# Nanobody substitutions against a bacterial DinB-like protein

The target is a bacterial DinB-like domain-containing protein.

Target sequence: MKTRVNFLRELLIQAYEGSRWHSFKAAIKGLTPDEALWRPPGGYRGFRWADGSILRIIFHLGADKIVQIATAFGEGAIDWTAMEHRFKAMGGDLEAALQIAQEGHEAALDALAPLSDDDLGVERPYWGGGRMSTGDLFLMLAEHDFYHAGQIQYIRGLYAAQKEASA

Starting nanobody, numbered sequentially along the chain: QVQLQESGGGLVQAGGSLRLSCAGSGRMSEIRVMAWFRQAPGKEREFVSSISLTTGIPVYRDSVKGRFTIARDNAANAVYLQMNSLKPEDTAVYYCAAFNPRENLDYWGQGTQVTVSS

A model of the two together, with the target as the first chain:
Amino acid sequence: MKTRVNFLRELLIQAYEGSRWHSFKAAIKGLTPDEALWRPPGGYRGFRWADGSILRIIFHLGADKIVQIATAFGEGAIDWTAMEHRFKAMGGDLEAALQIAQEGHEAALDALAPLSDDDLGVERPYWGGGRMSTGDLFLMLAEHDFYHAGQIQYIRGLYAAQKEASA
Amino acid sequence: QVQLQESGGGLVQAGGSLRLSCAGSGRMSEIRVMAWFRQAPGKEREFVSSISLTTGIPVYRDSVKGRFTIARDNAANAVYLQMNSLKPEDTAVYYCAAFNPRENLDYWGQGTQVTVSS
């Protein structure tokens, strides 16, 4: 019995790379390092991990999957501090962020692969200190990709407008 | 196209240890996850542990956490399950499995018997 597992597997794939319009990969198509580093004018006030750039969003969406999978299924040894150190050690650039994004996607698919529909009801710890069902965990990871793909596309629209105004 | 061969099963007293091995052959380059399942008499087959061959991140069933350790050897196309502090309820046929999540494909070994006596 894998009907719900297969749906979640397809949703993860669609959110990361499969959706031509809404996936993470669609949002970053043709992204350059200069565009990734650009910060919208007026500064950024919001999440502490963010600085307004696409670069921080890409790192965040990859690192979140790695941290969540390690917490829910492993020993919780990989946390946000470890991921920040790893990102810096990798050069802290677009190439490093994209590599972490790919690893996070693969970690999610790999953790889901041996599970059955019955496993989706099992509650597991998550980074927030509570517990959630295994099915809700994977759903959250997929929705997180769509959510950040939307942010990336919006920032790219702002970048394009700024670039046009300067020409 | 992928063949899996388990070894290392046997009879052991409660509190003892065993190490299971699974060797893969064939098109192993397409395999991303290797796992152990078990089936006790009269029960359904259940997940025990898995490991990503790409990331090395292990997954454990709660009842074996802290007692069992999964490890991979990518050069040998193998996965191992170190089973410590064994209990009679661990008695089962243990199956090795391999997965390609992108193609939604799975492959299974023949199983190896583990028997834990009181």
């Amino acid at each position: 019995m894998k009907t719900r597992v297969n749906f979640l597997r397809e949703l993860l794939i669609q959110a990361y790379e499969g959706s031509r319009w809404h996936s993470f990969k669609a949002a970053i198509k043709g992204l350059t390092p200069d565009e990734a580093l650009w910060r919208p004018p007026g500064g950024y006030r919001g999440f502490r991990w963010a600085d307004g750039s696409i670069l921080r969003i890409i790192f965040h969406l990859g690192a979140d999957k790695i941290v969540q999978i390690a917490t829910a299924f492993g020993e919780g040894a990989i946390d946000w501090t470890a991921m920040e150190h790893r990102f810096k050690a990798m050069g802290g650039d677009l190439e490093a962020a994209l590599q972490i994004a790919q690893e996070g996607h693969e970690a999610a698919l790999d953790a889901l692969a041996p599970l059955s529909d019955d496993d989706l009801g099992v509650e597991r710890p998550y980074w927030g200190g509570g517990r959630m069902s295994t099915g809700d965990l994977f759903l959250m990871l997929a929705e997180h990709d769509f959510y950040h793909a939307g942010q990336i596309q919006y920032i790219r629209g702002l970048y394009a407008a700024q670039k046009e105004a300067s020409a | 196209q992928v063949q899996l061969q388990e070894s290392g099963g046997g009879l052991v007293q409660a509190g003892g240890s065993l190490r299971l091995s699974c060797a893969g052959s064939g098109r192993m380059s397409e395999i991303r996850v290797m796992a152990w399942f078990r089936q006790a008499p009269g029960k359904e087959r259940e997940f025990v542990s898995s490991i990503s061959l790409t990331t090395g991140i292990p997954v454990y069933r709660d009842s074996v956490k802290g007692r069992f350790t999964i490890a991979r050897d990518n050069a040998a196309n193998a996965v191992y399950l170190q089973m410590n502090s064994l209990k009679p309820e661990d008695t089962a046929v243990y199956y090795c499995a391999a997965f390609n999540p992108r193609e939604n494909l799975d492959y299974w070994g023949q199983g190896t018997q583990v028997t834990v006596s009181s």

All structures and effects described here are computed predictions for the binding interface, not measurements.

## The CDR3 and CDR2 loops

The first mutant changes E to D at position 103, in the binder's CDR3; predicted target binding is preserved. Neither side chain makes a lasting contact with the target, so shortening this acid probably has little to disturb. The starting sequence remains the working design.

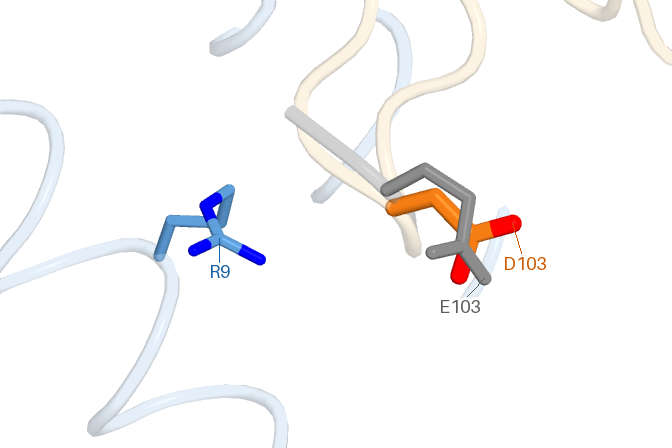
E to D at binder position 103 near target R9, with the old side chain gray, the new one orange and target residues blue. In every panel, a dashed line is a polar contact in that particular model; the text counts only contacts that most of the models share.

With I to T at position 57, in CDR2, the modelled affinity seems lower than that of the working design. The isoleucine brushes target I69 and A107, while threonine only grazes I69. A smaller, polar side chain is presumably a poorer match for these nonpolar neighbors, so I57 stays.

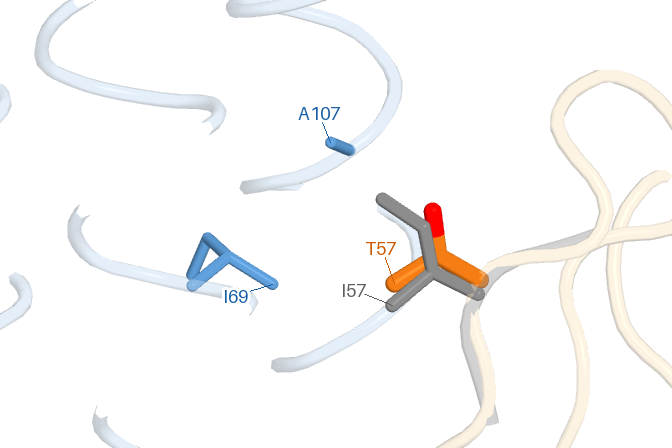
I to T at binder position 57, with target I69 and A107.

If I had to sum up the prediction for T to I at position 55 in a word, it'd be better. The threonine only skims target E103, but isoleucine rests against target E103, E106 and A107 along one helix. Glutamate has a nonpolar stem beneath its charged tip, and a larger hydrophobic side chain can plausibly cover those stems together with the alanine. I55 joins the working design.

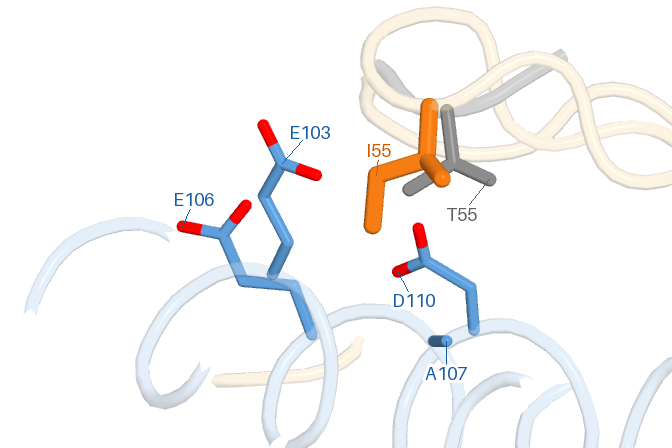
T to I at binder position 55, with target E103, E106, A107 and D110.

So, P to E at position 101 versus the working design: the mutant is predicted to bind more weakly. Like the proline, glutamate lies against target L109 and A113 and keeps a backbone hydrogen bond to target R9. It even adds a salt bridge to R9, although binder N104 stops packing against that arginine. The new ion pair may not repay the cost of putting an acid beside nonpolar residues and target D110. P101 is kept.

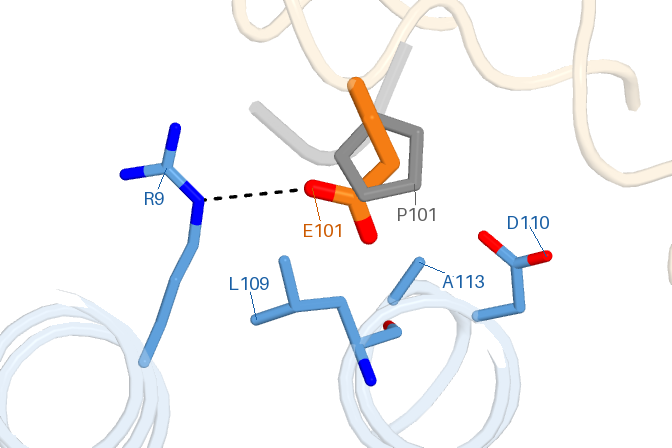
P to E at binder position 101, with target R9, L109, D110 and A113.

Here P to A at position 58, together with E to R at position 103, lowers computed binding. Binder P58 lightly touches target F73 and G74, and alanine reaches only G74. At binder position 103, a faint contact with target R9 disappears. Lost proline rigidity or repulsion between the arginines could be responsible, but I can't separate the two substitutions. Neither is kept.

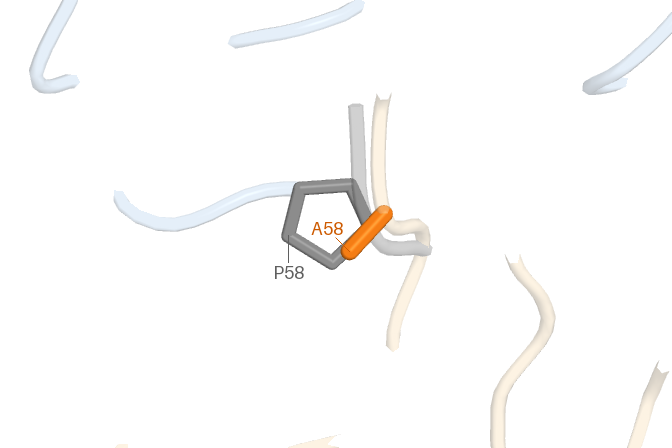
P to A at binder position 58, with no target residue close enough to draw.

## CDR3 against the target helices

With P to S at position 101, the nanobody is expected to associate with the target more readily than the working design does. Serine keeps the contact with target L109, gives up those with A113 and R9, and both packs against and hydrogen-bonds to target D110. A small hydroxyl donor likely suits that carboxylate in a way neither proline nor glutamate can.

Elsewhere, binder D62 gains a salt bridge to target R124, while binder I57 loses its packing on target I78 and binder N104 loses its hold on target N6 and R9. The benefit may therefore not be purely local. S101 is carried forward alongside I55.

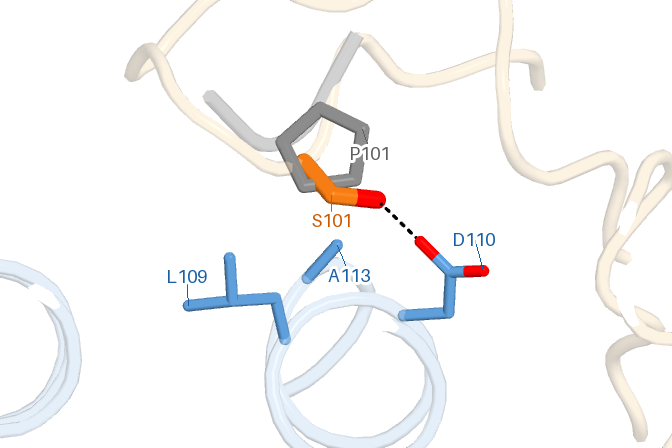
P to S at binder position 101, with target L109, D110 and A113.

The next mutant changes R to S at position 102; predicted target binding is greatly diminished. The arginine forms a salt bridge with target E17 and a backbone hydrogen bond to target R9. Serine loses both and merely brushes target R9, I13 and L109. It is short and uncharged, which probably leaves this part of CDR3 without an anchor. R102 stays.

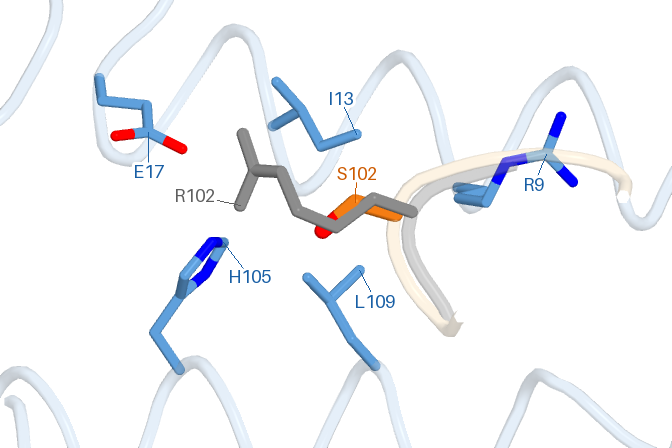
R to S at binder position 102, with target R9, I13, E17, H105 and L109.

Combining F to A at position 99 with R to K at position 102 gives a modelled affinity that appears far below the working design's. Alanine loses the phenylalanine's packing on target A113 and P114. Lysine retains the positive charge, yet makes neither the E17 salt bridge nor the backbone bond to R9.

Binder S50 picks up contact with target P114, but binder R32 stops packing on target D110 and the bridge from binder D62 to target R124 goes. Either substitution could account for much of the drop, and both are discarded.

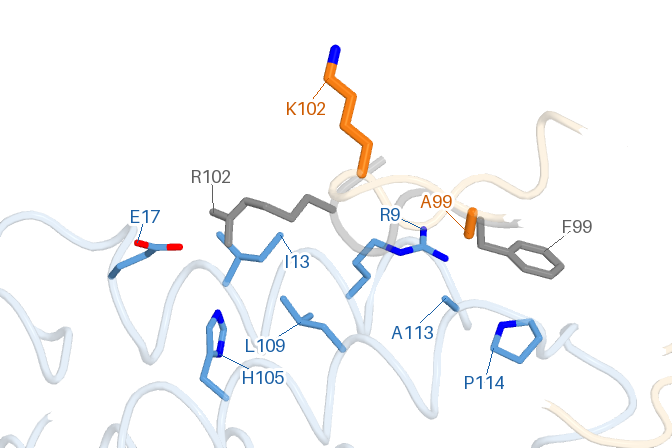
R to K at binder position 102 and F to A at position 99, with target R9, I13, E17, H105, L109, A113 and P114.

## The CDR2 flank, CDR3's far end and CDR1

My one-word summary of the prediction for V to W at position 59 is worse. Valine sits against target F73 and A111. Tryptophan keeps F73, trades A111 for target L115 and R124, and binder I57 gains packing on target A70.

However, binder F47 loses target L115, binder I55 loses target E106, and the backbone hydrogen bond between binder Y60 and target F73 breaks. My reading is that the bulky ring displaces neighbors that already fit. V59 stays.

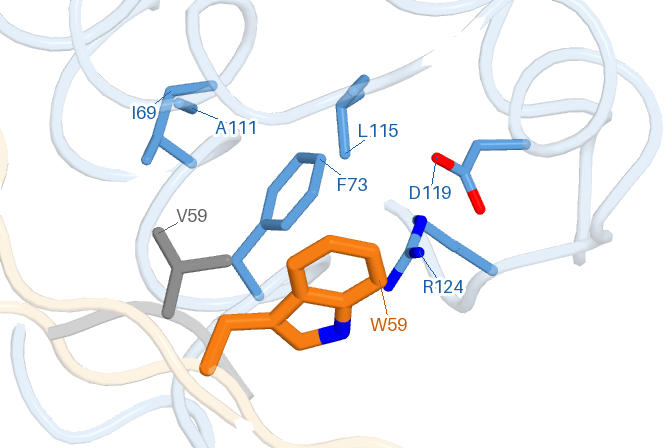
V to W at binder position 59, with target I69, F73, A111, L115, D119 and R124.

Set D to E at binder position 106 against the working design, and the two are predicted to bind about equally. Aspartate has no stable target contact, and the longer glutamate only just reaches target K2. Binder E44 also ends up near the like-charged target D118. Neither shift seems to matter much, and the substitution is not adopted.

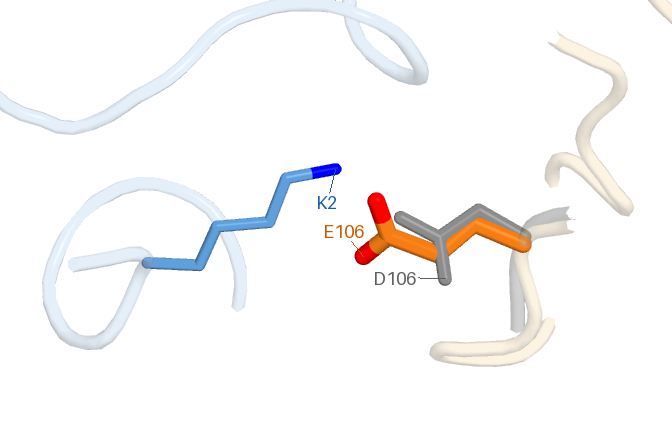
D to E at binder position 106, with target K2.

Here E to D at position 103, paired with L to K at position 105, keeps computed binding roughly steady. Either acid only grazes target R9, and neither leucine nor lysine engages the target, which likely explains the tolerance. Binder S101 loses its packing on target D110 and binder E44 again approaches target D118, without an evident net effect. The working design is unchanged.

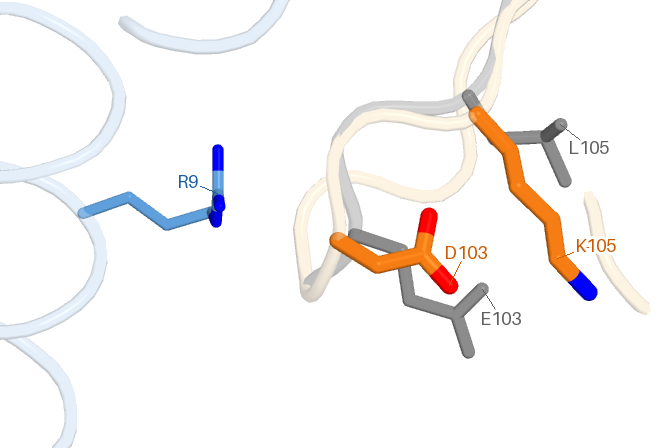
E to D at binder position 103 and L to K at position 105, with target R9.

With R to N at position 32, in CDR1, the nanobody is expected to associate about as readily as the working design. That is surprising, because the arginine packs against and forms salt bridges with target E106 and D110, whereas asparagine scarcely touches D110. Binder E44 sits near target D118 here too. The contacts don't explain the tie, though exposed salt bridges often gain little over contact with water. R32 is retained.

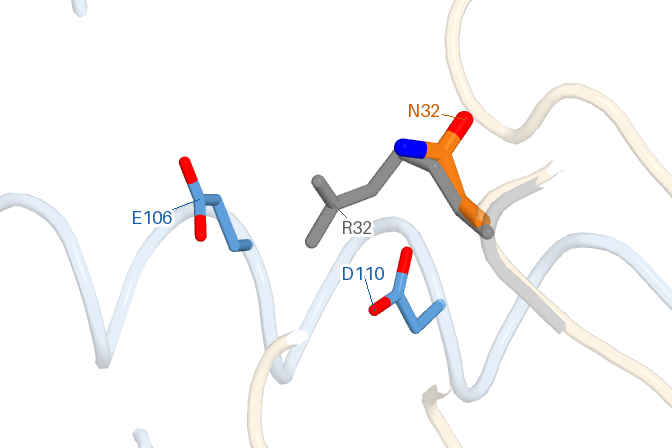
R to N at binder position 32, with target E106 and D110.

## Around the tips of CDR2 and CDR3

This mutant changes T to A at position 54 and I to L at position 57; predicted target binding is enhanced. Alanine drops the threonine's light contacts with target E106 and D110. Where isoleucine only brushes target I66, I69, I78 and A107, leucine settles firmly against I69.

Leucine's different branching may fit this hydrophobic patch better, consistent with polar threonine faring poorly at position 57. Still, neither substitution is tested alone, so neither gets sole credit. Both enter the working design.

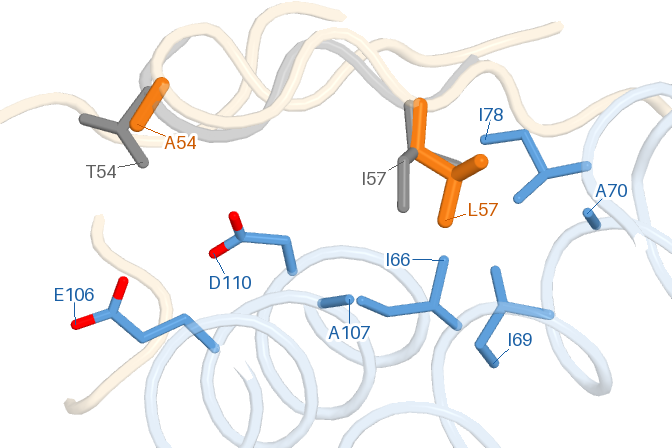
I to L at binder position 57 and T to A at position 54, with target I66, I69, A70, I78, E106, A107 and D110.

On this updated background, R to S at position 102 seemingly gives lower modelled affinity than the working design, a clear drop though not as severe as before. Serine forfeits the salt bridge to target E17, the backbone bond to target R9 and the arginine's packing on target L109. Only glancing contacts with R9, I13 and L109 remain. This supports a need for arginine's reach and charge, and R102 stays.

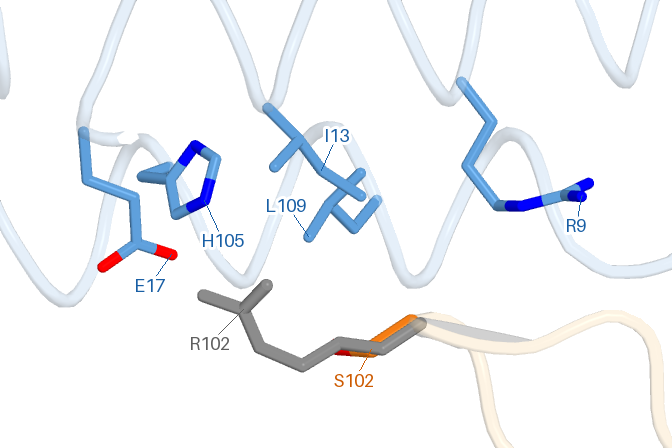
R to S at binder position 102, with target R9, I13, E17, H105 and L109.

In a word, the prediction for P to L at position 58 plus D to E at position 106 is neutral. Leucine skims target F73 and G74 just as proline does, while the binder's new E106 forms a salt bridge with target K2. Binder A54 gains packing on target E106 and A107 and a backbone hydrogen bond to D110. Meanwhile, binder F37 and F47 lose target P114, and F47 also loses L115. The gains and losses may simply cancel, and neither substitution is kept.

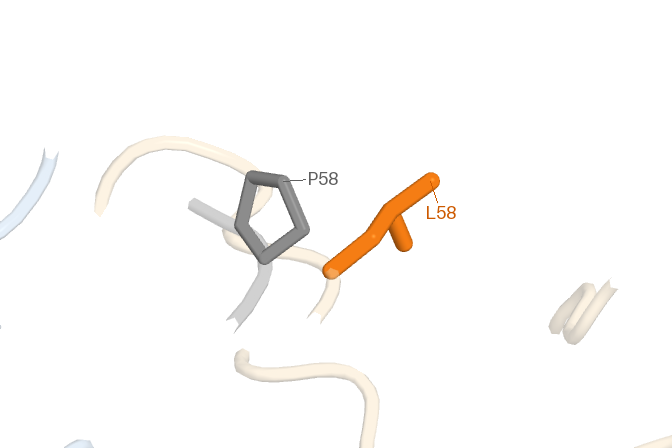
P to L at binder position 58, with no target residue close enough to draw.

## What this target wants from a binder

The best design overall carries A54, I55, L57 and S101. It is predicted to bind far better than the starting nanobody, with a confidently modelled interface.

Final sequence: QVQLQESGGGLVQAGGSLRLSCAGSGRMSEIRVMAWFRQAPGKEREFVSSISLAIGLPVYRDSVKGRFTIARDNAANAVYLQMNSLKPEDTAVYYCAAFNSRENLDYWGQGTQVTVSS

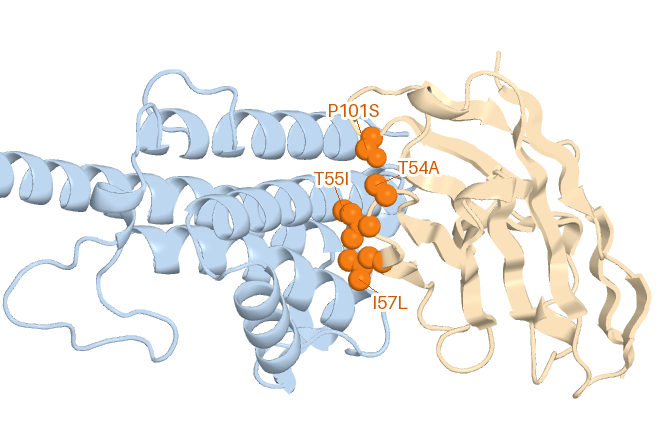
The whole final complex, with the target pale blue, the binder pale orange and side chains that differ from the start as orange spheres.

In CDR3, the predictions favor arginine at position 102 to reach target E17, and a small hydrogen-bond donor at 101 for target D110, which binder S52 also engages. They favor keeping F99 against target A113 and P114, although its removal is only tested alongside another substitution.

In CDR2, they favor aliphatic side chains of moderate size: isoleucine at 55 against the helix bearing target E103, E106 and A107, leucine at 57 against I69 (paired with alanine at 54), and compact valine at 59 against F73 and A111. The modelled framework contributes too, with binder F37 and F47 on target P114 and binder D62 paired with target R124 and R131, though these positions are never varied.

The predictions argue against serine at binder position 102, glutamate at 101, threonine at 57 and tryptophan at 59. Conservative swaps at binder positions 103 and 106 change little, as does asparagine at 32. A salt bridge alone is a poor guide here, and the models more consistently favor a close fit that leaves neighboring contacts room to form.